# Substitutions in a minibinder against GTP-dependent dephospho-CoA kinase

The target was GTP-dependent dephospho-CoA kinase from Candidatus Hadarchaeia.

Target sequence: MLIFMVEDRLLRLPESLRPLLQQPLGRLFSSFSEVVEHLRKIKPARLVTVGDTVTSSFLHAGIKPDVVIVDLKAMRSPIDEKTRSLIDSFSGSVVRVKNPAATITPELWAAIKAAKPPVKIVVEGEEDLATIPAVISSPDGAVVVYGQPRAGLVLVEVDEKKRQEMRDILSKFVG

Starting binder sequence: SDEAFEEVYRFASEHFPGVSRDEARVVYDHLRRMGLLEHFREVVRRGDEDLGRRYARIMDPVLAAIIWNQ

Co-folded model of the target and the binder:
Amino acid sequence: MLIFMVEDRLLRLPESLRPLLQQPLGRLFSSFSEVVEHLRKIKPARLVTVGDTVTSSFLHAGIKPDVVIVDLKAMRSPIDEKTRSLIDSFSGSVVRVKNPAATITPELWAAIKAAKPPVKIVVEGEEDLATIPAVISSPDGAVVVYGQPRAGLVLVEVDEKKRQEMRDILSKFVG
Amino acid sequence: SDEAFEEVYRFASEHFPGVSRDEARVVYDHLRRMGLLEHFREVVRRGDEDLGRRYARIMDPVLAAIIWNQ
Repeated sequence: MLIFMVEDRLLRLPESLRPLLQQPLGRLFSSFSEVVEHLRKIKPARLVTVGDTVTSSFLHAGIKPDVVIVDLKAMRSPIDEKTRSLIDSFSGSVVRVKNPAATITPELWAAIKAAKPPVKIVVEGEEDLATIPAVISSPDGAVVVYGQPRAGLVLVEVDEKKRQEMRDILSKFVG
Repeated sequence: SDEAFEEVYRFASEHFPGVSRDEARVVYDHLRRMGLLEHFREVVRRGDEDLGRRYARIMDPVLAAIIWNQ
């Protein structure tokens, strides 16, 4: 049995790599309706959402992702309370992991790799780097959607080329 | 109420040009089901731009769902 060493190590994002990750890892869309039009055409084998905002957008639209990765930070506004309730209503198994800022922890990696949809992965810490292991762990024809701050929604169509791009990025992490 | 619906339609029309009354009804019904309608009305009444943008971000997926269900 082979154990991938990257899955057993805490990986830390070096500050010098941050500008690379400010570039979209996939196709950038300026609106949610454009994403939905595209998804309707390609009919993905699996839909993965990373981030509370992206996840809640799909749920508001009545579209249930297969895997949702969220941090569920507490907030006080009625919108935040209802957003939390909407994500809480997601029916599926729940896996809780710790993932400090700027890291990919072995438990985050393990939860994503072992995901049996429908599943909600609740991250104590930050979930934004989870896109990378999500792409690596997803089958061909899966889609991973995440938010790019101030730019829009990024959609990654998973294939072996894209998985290799994510592995190349991870080779630059420290750990 | 009719007044609450018209407030939703007016707001939706400002943020999504060309939205129909039928589409605005879908948005209105969604905000009602979520228990957000009265908070939405207060946000609009007081002119809170940050929360208004958050409501537009809720409305966008609801309107997009019409495309999804075609």

All structures here were modelled, and the effects on binding were estimated from them without any experimental test.

## M34W+P61L

In the starting binder, M34 on helix 2 lay against target K82 and L86, while P61 on helix 4 sat among target F32, S57, H60 and A61. Enlarging both was predicted to be severely damaging. The mutant could not be placed reliably on the target. Crowding is plausible, though either substitution could have been responsible.

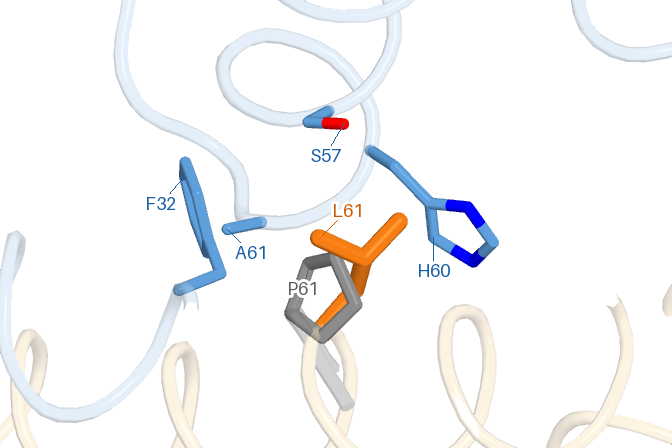
P61L beside target F32, S57, H60 and A61, with the old side chain gray, the new one orange and target residues blue. Throughout, dashed lines are the polar contacts of just the one model drawn; the description keeps to bonds found in a majority of the models.

## R54Q

Binder R54, on helix 4, formed a salt bridge with target D80, hydrogen-bonded to S77 and leaned on I79. Glutamine was predicted to diminish binding sharply. No dependable binding mode emerged, suggesting that the starting design relied on the arginine's reach and charge.

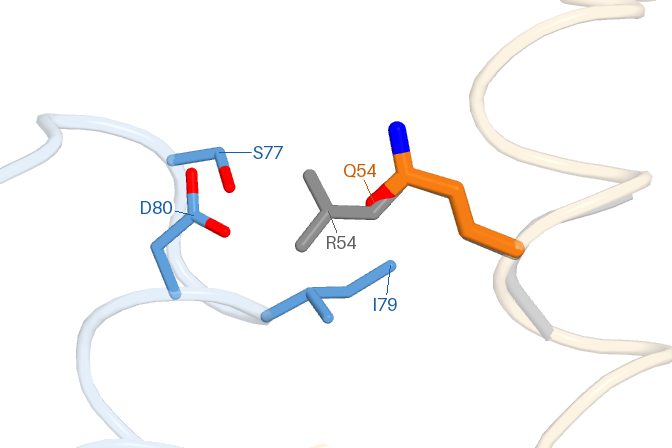
R54Q overlaid on the earlier pose, near target S77, I79 and D80.

## H30T+H39M

Two binder histidines were replaced: H30 on helix 2, which touched and hydrogen-bonded to target H60, and H39 on helix 3, which rested on target P78 and I79. The pair was predicted to be highly damaging. The binder's placement became uncertain. Threonine may have been too short to reach target H60, but its effect was not isolated.

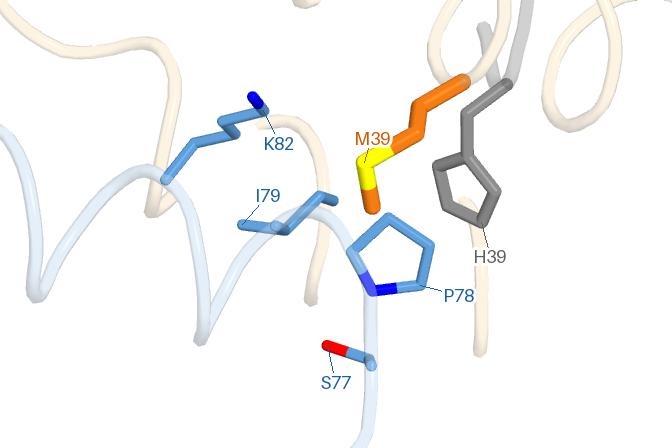
H39M overlaid on the earlier pose, near target S77, P78, I79 and K82.

## P61A

Alanine replaced the binder proline facing target F32, S57, H60 and A61. This was predicted to boost binding greatly, and the mutant became the running best. The alanine touched only target F32 and S57, and binder M34 stopped packing against target K82, so added contact was not the explanation. More likely, alanine regularized helix 4 by restoring the backbone NH that proline lacks, while remaining small enough to fit.

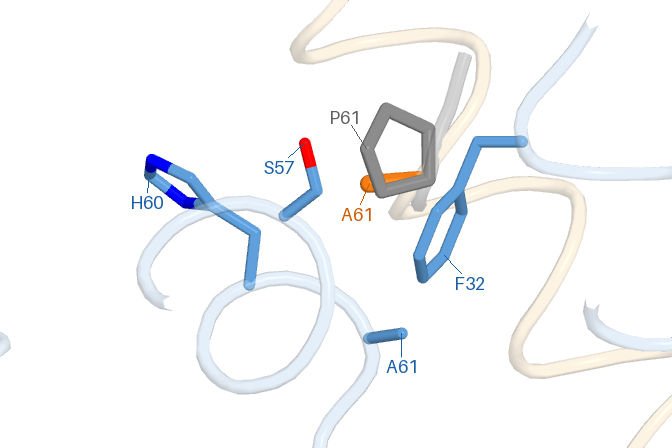
P61A with target F32, S57, H60 and A61.

## L51F+R54Y

On helix 4, binder L51 only grazed target S77 and I79, whereas R54 engaged both and paired with target D80. Aromatic rings at both positions were predicted to diminish binding substantially. F51 settled against target S77 and I79, and Y54 touched I79 and hydrogen-bonded to T83, but the salt bridge disappeared and binder L36 left target P78. Perhaps the two rings fitted this edge awkwardly.

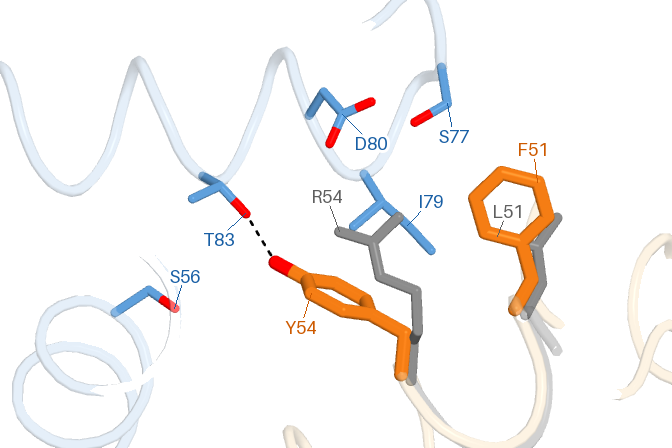
L51F+R54Y with target S56, S77, I79, D80 and T83.

## A64Q

Binder A64, on helix 4, nestled against target F32, S33 and V36. Glutamine here was predicted to be very damaging. It kept those neighbours, but binder D60 lost a hydrogen bond to target S33, M34 lost its backbone hydrogen bond with target K82, and I67 left target E37. The longer side chain probably wedged the surfaces apart.

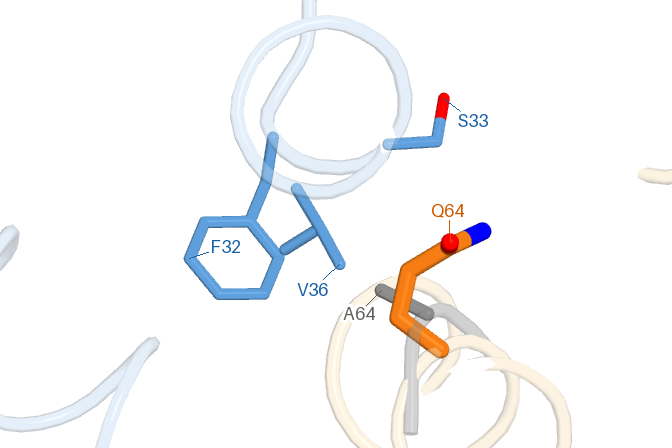
A64Q against target F32, S33 and V36.

## H30T+G35Q

Binder H30 hydrogen-bonded to target H60, and the loop residue G35 just brushed target K82. Changing both was predicted to diminish binding. Q35 gained a hydrogen bond to target K82, but T30 had no lasting contact, although binder M34 now reached target H60. Losing the histidine, or the glycine's backbone freedom, may have outweighed the gains.

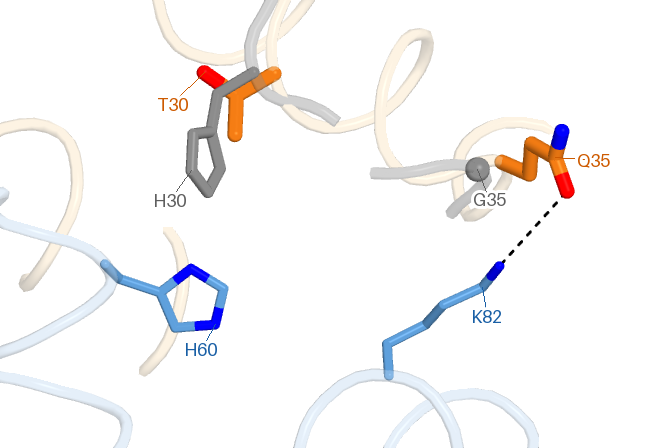
H30T+G35Q with target H60 and K82.

## D60E

In the running best, binder D60 on helix 4 touched target F32 and hydrogen-bonded to the backbone of F32 and S33 and to the S33 side chain. Glutamate was predicted to be tolerated, with no clear change, and was not kept. It preserved those bonds, although binder A64 lost touch with target S33. A carboxylate of either length apparently suited the site.

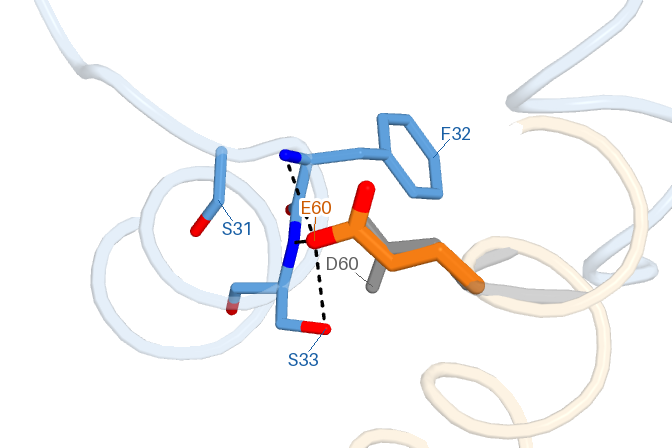
D60E beside target S31, F32 and S33.

## A65Y

Binder A65, on helix 4, rested on target A61. Tyrosine was predicted to be damaging. The ring found no additional partner, while binder M34 and I58 gained contact with target K82 and I79, respectively. These contacts did not explain the decline.

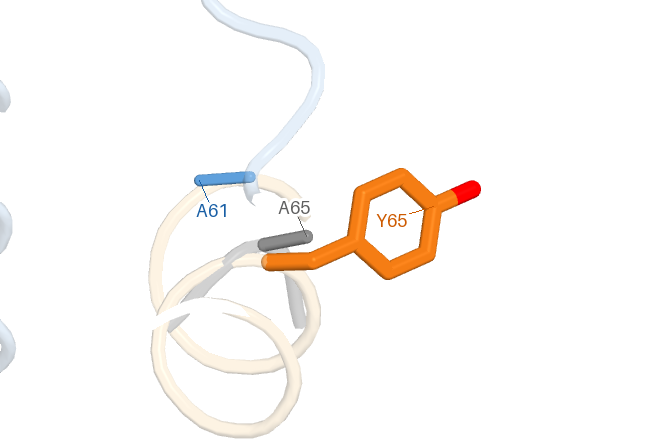
A65Y next to target A61.

## D60Y

Tyrosine replaced the binder aspartate that bonded to target F32 and S33. Binding was predicted to diminish steeply. Y60 touched and hydrogen-bonded to target S31 and S33, but the bonds to the target backbone vanished. Backbone NH groups at the start of a helix suit a carboxylate, which probably explains why glutamate served and tyrosine did not.

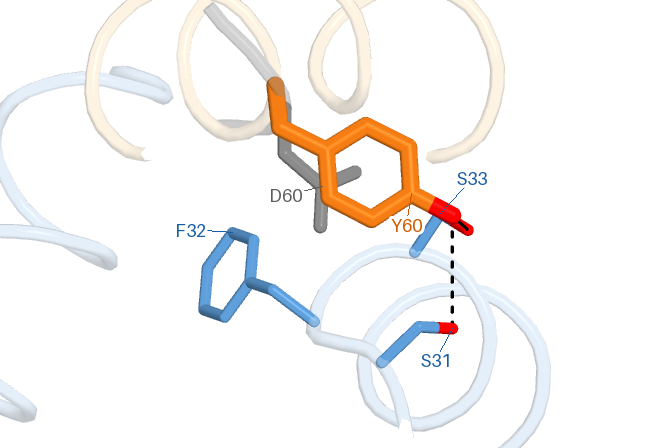
D60Y beside target S31, F32 and S33.

## A61R

Binder A61, tucked against target F32 and S57, became arginine. The substitution was predicted to be severely damaging. No trustworthy pose remained, presumably because a long, charged side chain could not fit where the helices approached so closely.

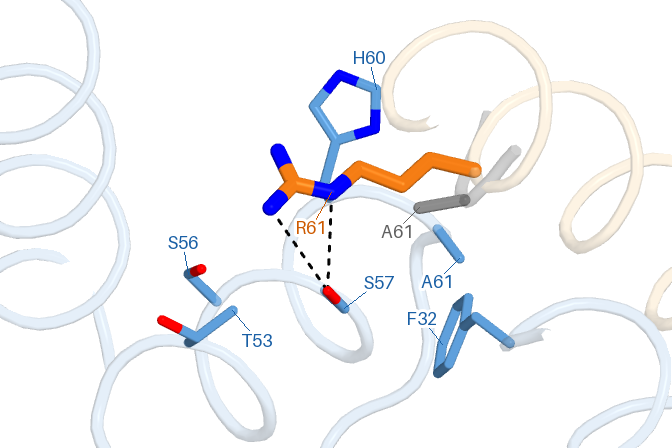
A61R with target F32, T53, S56, S57, H60 and A61.

## I58V+Q70R

Binder I58 on helix 4 touched target H60, and the terminal Q70 made a backbone hydrogen bond with target R40. Together the substitutions were predicted to be tolerated without clear gain, so the running best stood. Both contacts survived, though binder R54 lost its bond to target S77. Valine keeps isoleucine's branched shape, and a backbone bond plausibly depends little on the side chain.

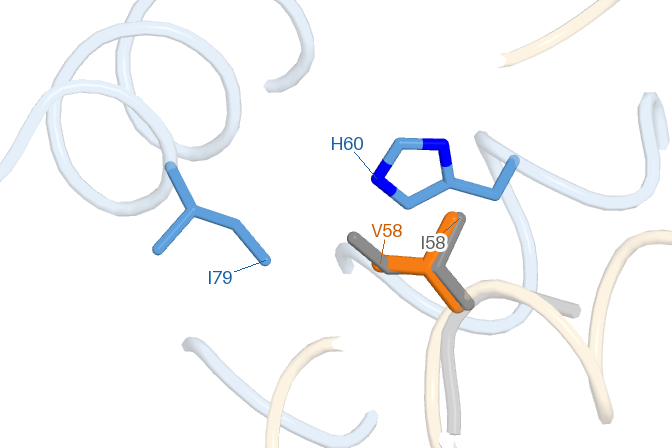
I58V with target H60 and I79.

## H30E+A61V

This mutant altered binder H30, the partner of target H60, and binder A61, which faced target F32 and S57. The combination was predicted to leave binding about the same and was not carried forward. E30 retained the hydrogen bond, and V61 additionally reached target H60 and A61, but binder I58 and I67 lost target H60 and E37, respectively. Gains and losses may have cancelled.

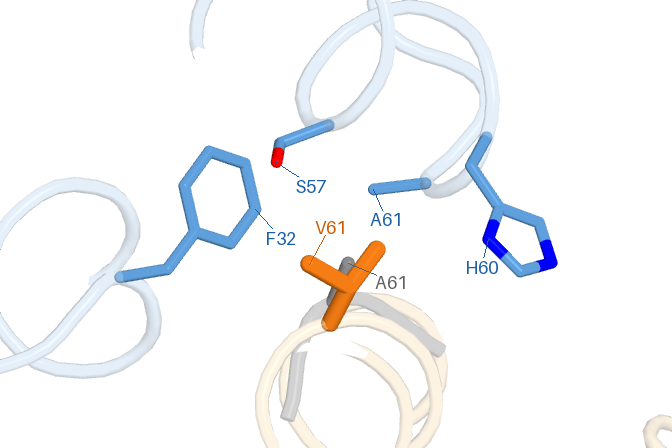
A61V among target F32, S57, H60 and A61.

## H30N+R54P

Binder H30 held target H60, while R54 engaged target S77, I79 and D80. Asparagine and proline in their places were predicted to be strongly damaging. Neither maintained a contact, and the binder shifted on the target. Proline probably distorted helix 4, although the shorter residue at 30 may also have contributed.

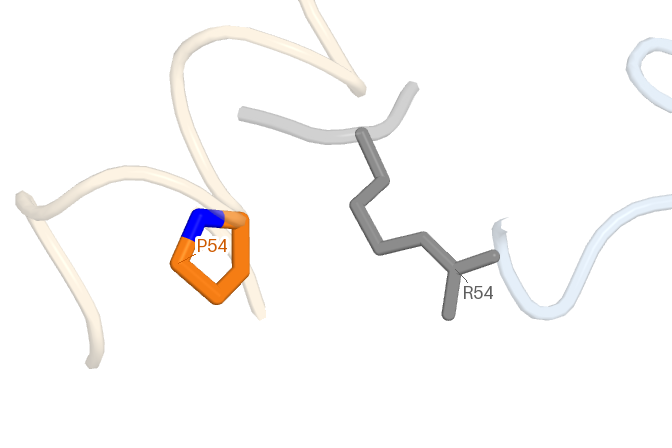
R54P with the old binder overlaid on the new pose and no target residue near enough to draw.

## V26A+R54Q

Binder V26, on helix 2, had no persistent target contact, while R54 still met target S77, I79 and D80. This pair was predicted to be advantageous and became the running best. A26 made no lasting contact either, and Q54 only skimmed target I79 and D80, but binder M34 gained packing against target H60 and K82, and I58 against target I79.

R54Q alone had been predicted to be very damaging in the starting design. Perhaps P61A made the salt bridge dispensable, or V26A let the helices settle differently; no mutant separated these possibilities.

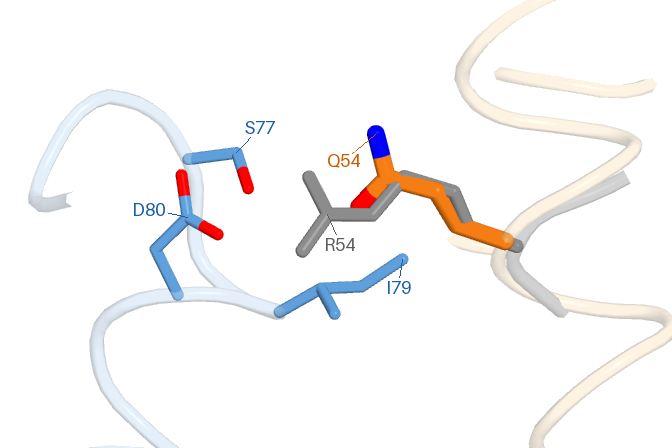
R54Q near target S77, I79 and D80.

## I58L

Binder I58 now lay against both target H60 and I79. Its isomer leucine was predicted to diminish binding. L58 kept both partners, but binder H30, M34 and A61 all stopped packing against target H60, even as M34 gained target L86. Moving the side chain's branch point seems to have disturbed the cluster around that histidine.

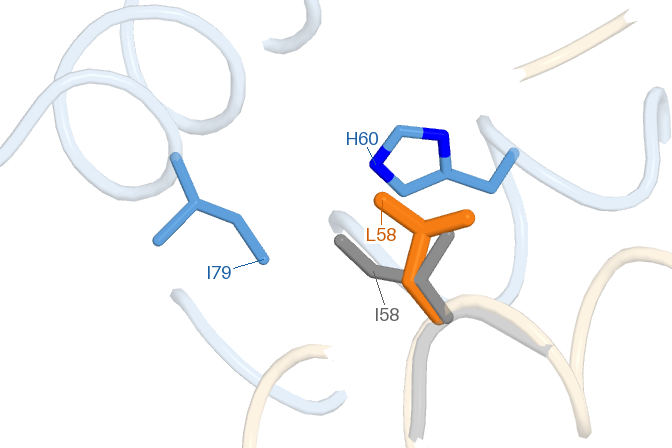
I58L with target H60 and I79.

## Q54D+W68R

Binder Q54 lightly touched target I79 and D80, and W68, near the end of helix 4, covered target V36, L39, R40 and I63. Introducing both charges was predicted to be heavily damaging. D54 packed against target I79, while R68 retained only target I63. Uncovering the largely hydrophobic patch was a likely cost, though repulsion between binder D54 and target D80 could also have mattered.

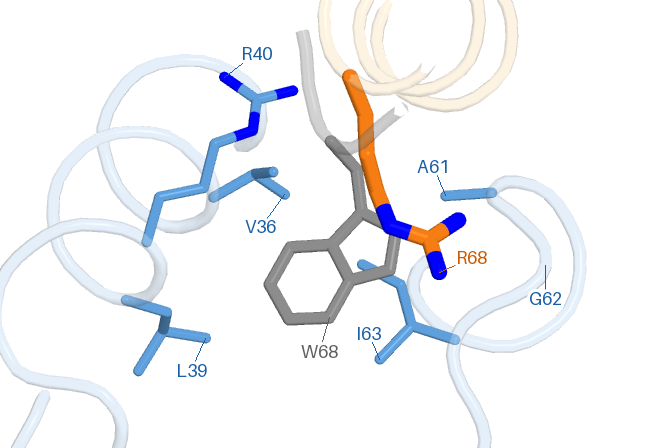
W68R with target V36, L39, R40, A61, G62 and I63.

## V26A+R54Q+P61A

The best design overall carried P61A and V26A+R54Q, which together were predicted to boost binding greatly over the start.

Final binder sequence: SDEAFEEVYRFASEHFPGVSRDEARAVYDHLRRMGLLEHFREVVRRGDEDLGRQYARIMDAVLAAIIWNQ

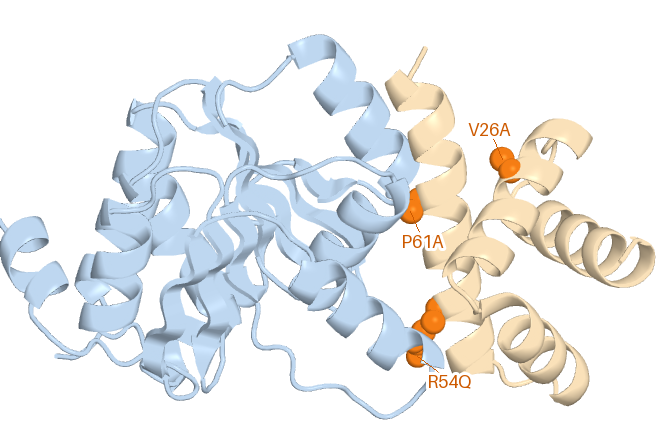
The final complex, with the target pale blue, the binder pale orange and the side chains that differ from the start as orange spheres.

The predictions favored an undistorted helix 4 lying close against the target. That meant a small residue at binder 61, preferably alanine, though valine was tolerated alongside H30E, and alanines at 64 and 65. They also favored a carboxylate at binder 60 for the backbone of target F32 and S33, and keeping tryptophan at 68 over target V36, L39 and I63, although that residue was only changed in a pair.

Around target H60, the better-faring models had isoleucine or valine at binder 58, methionine at 34, and a hydrogen-bonding residue with enough reach, histidine or glutamate, at 30. Binder L36, H39 and Y55 covered target P78 and I79, while the need for a salt bridge from binder 54 depended on the rest of the design. The predictions argued against bulk on the close-fitting face of helix 4, proline within it, leucine at 58, and trading the bonds to the target backbone for an aromatic contact.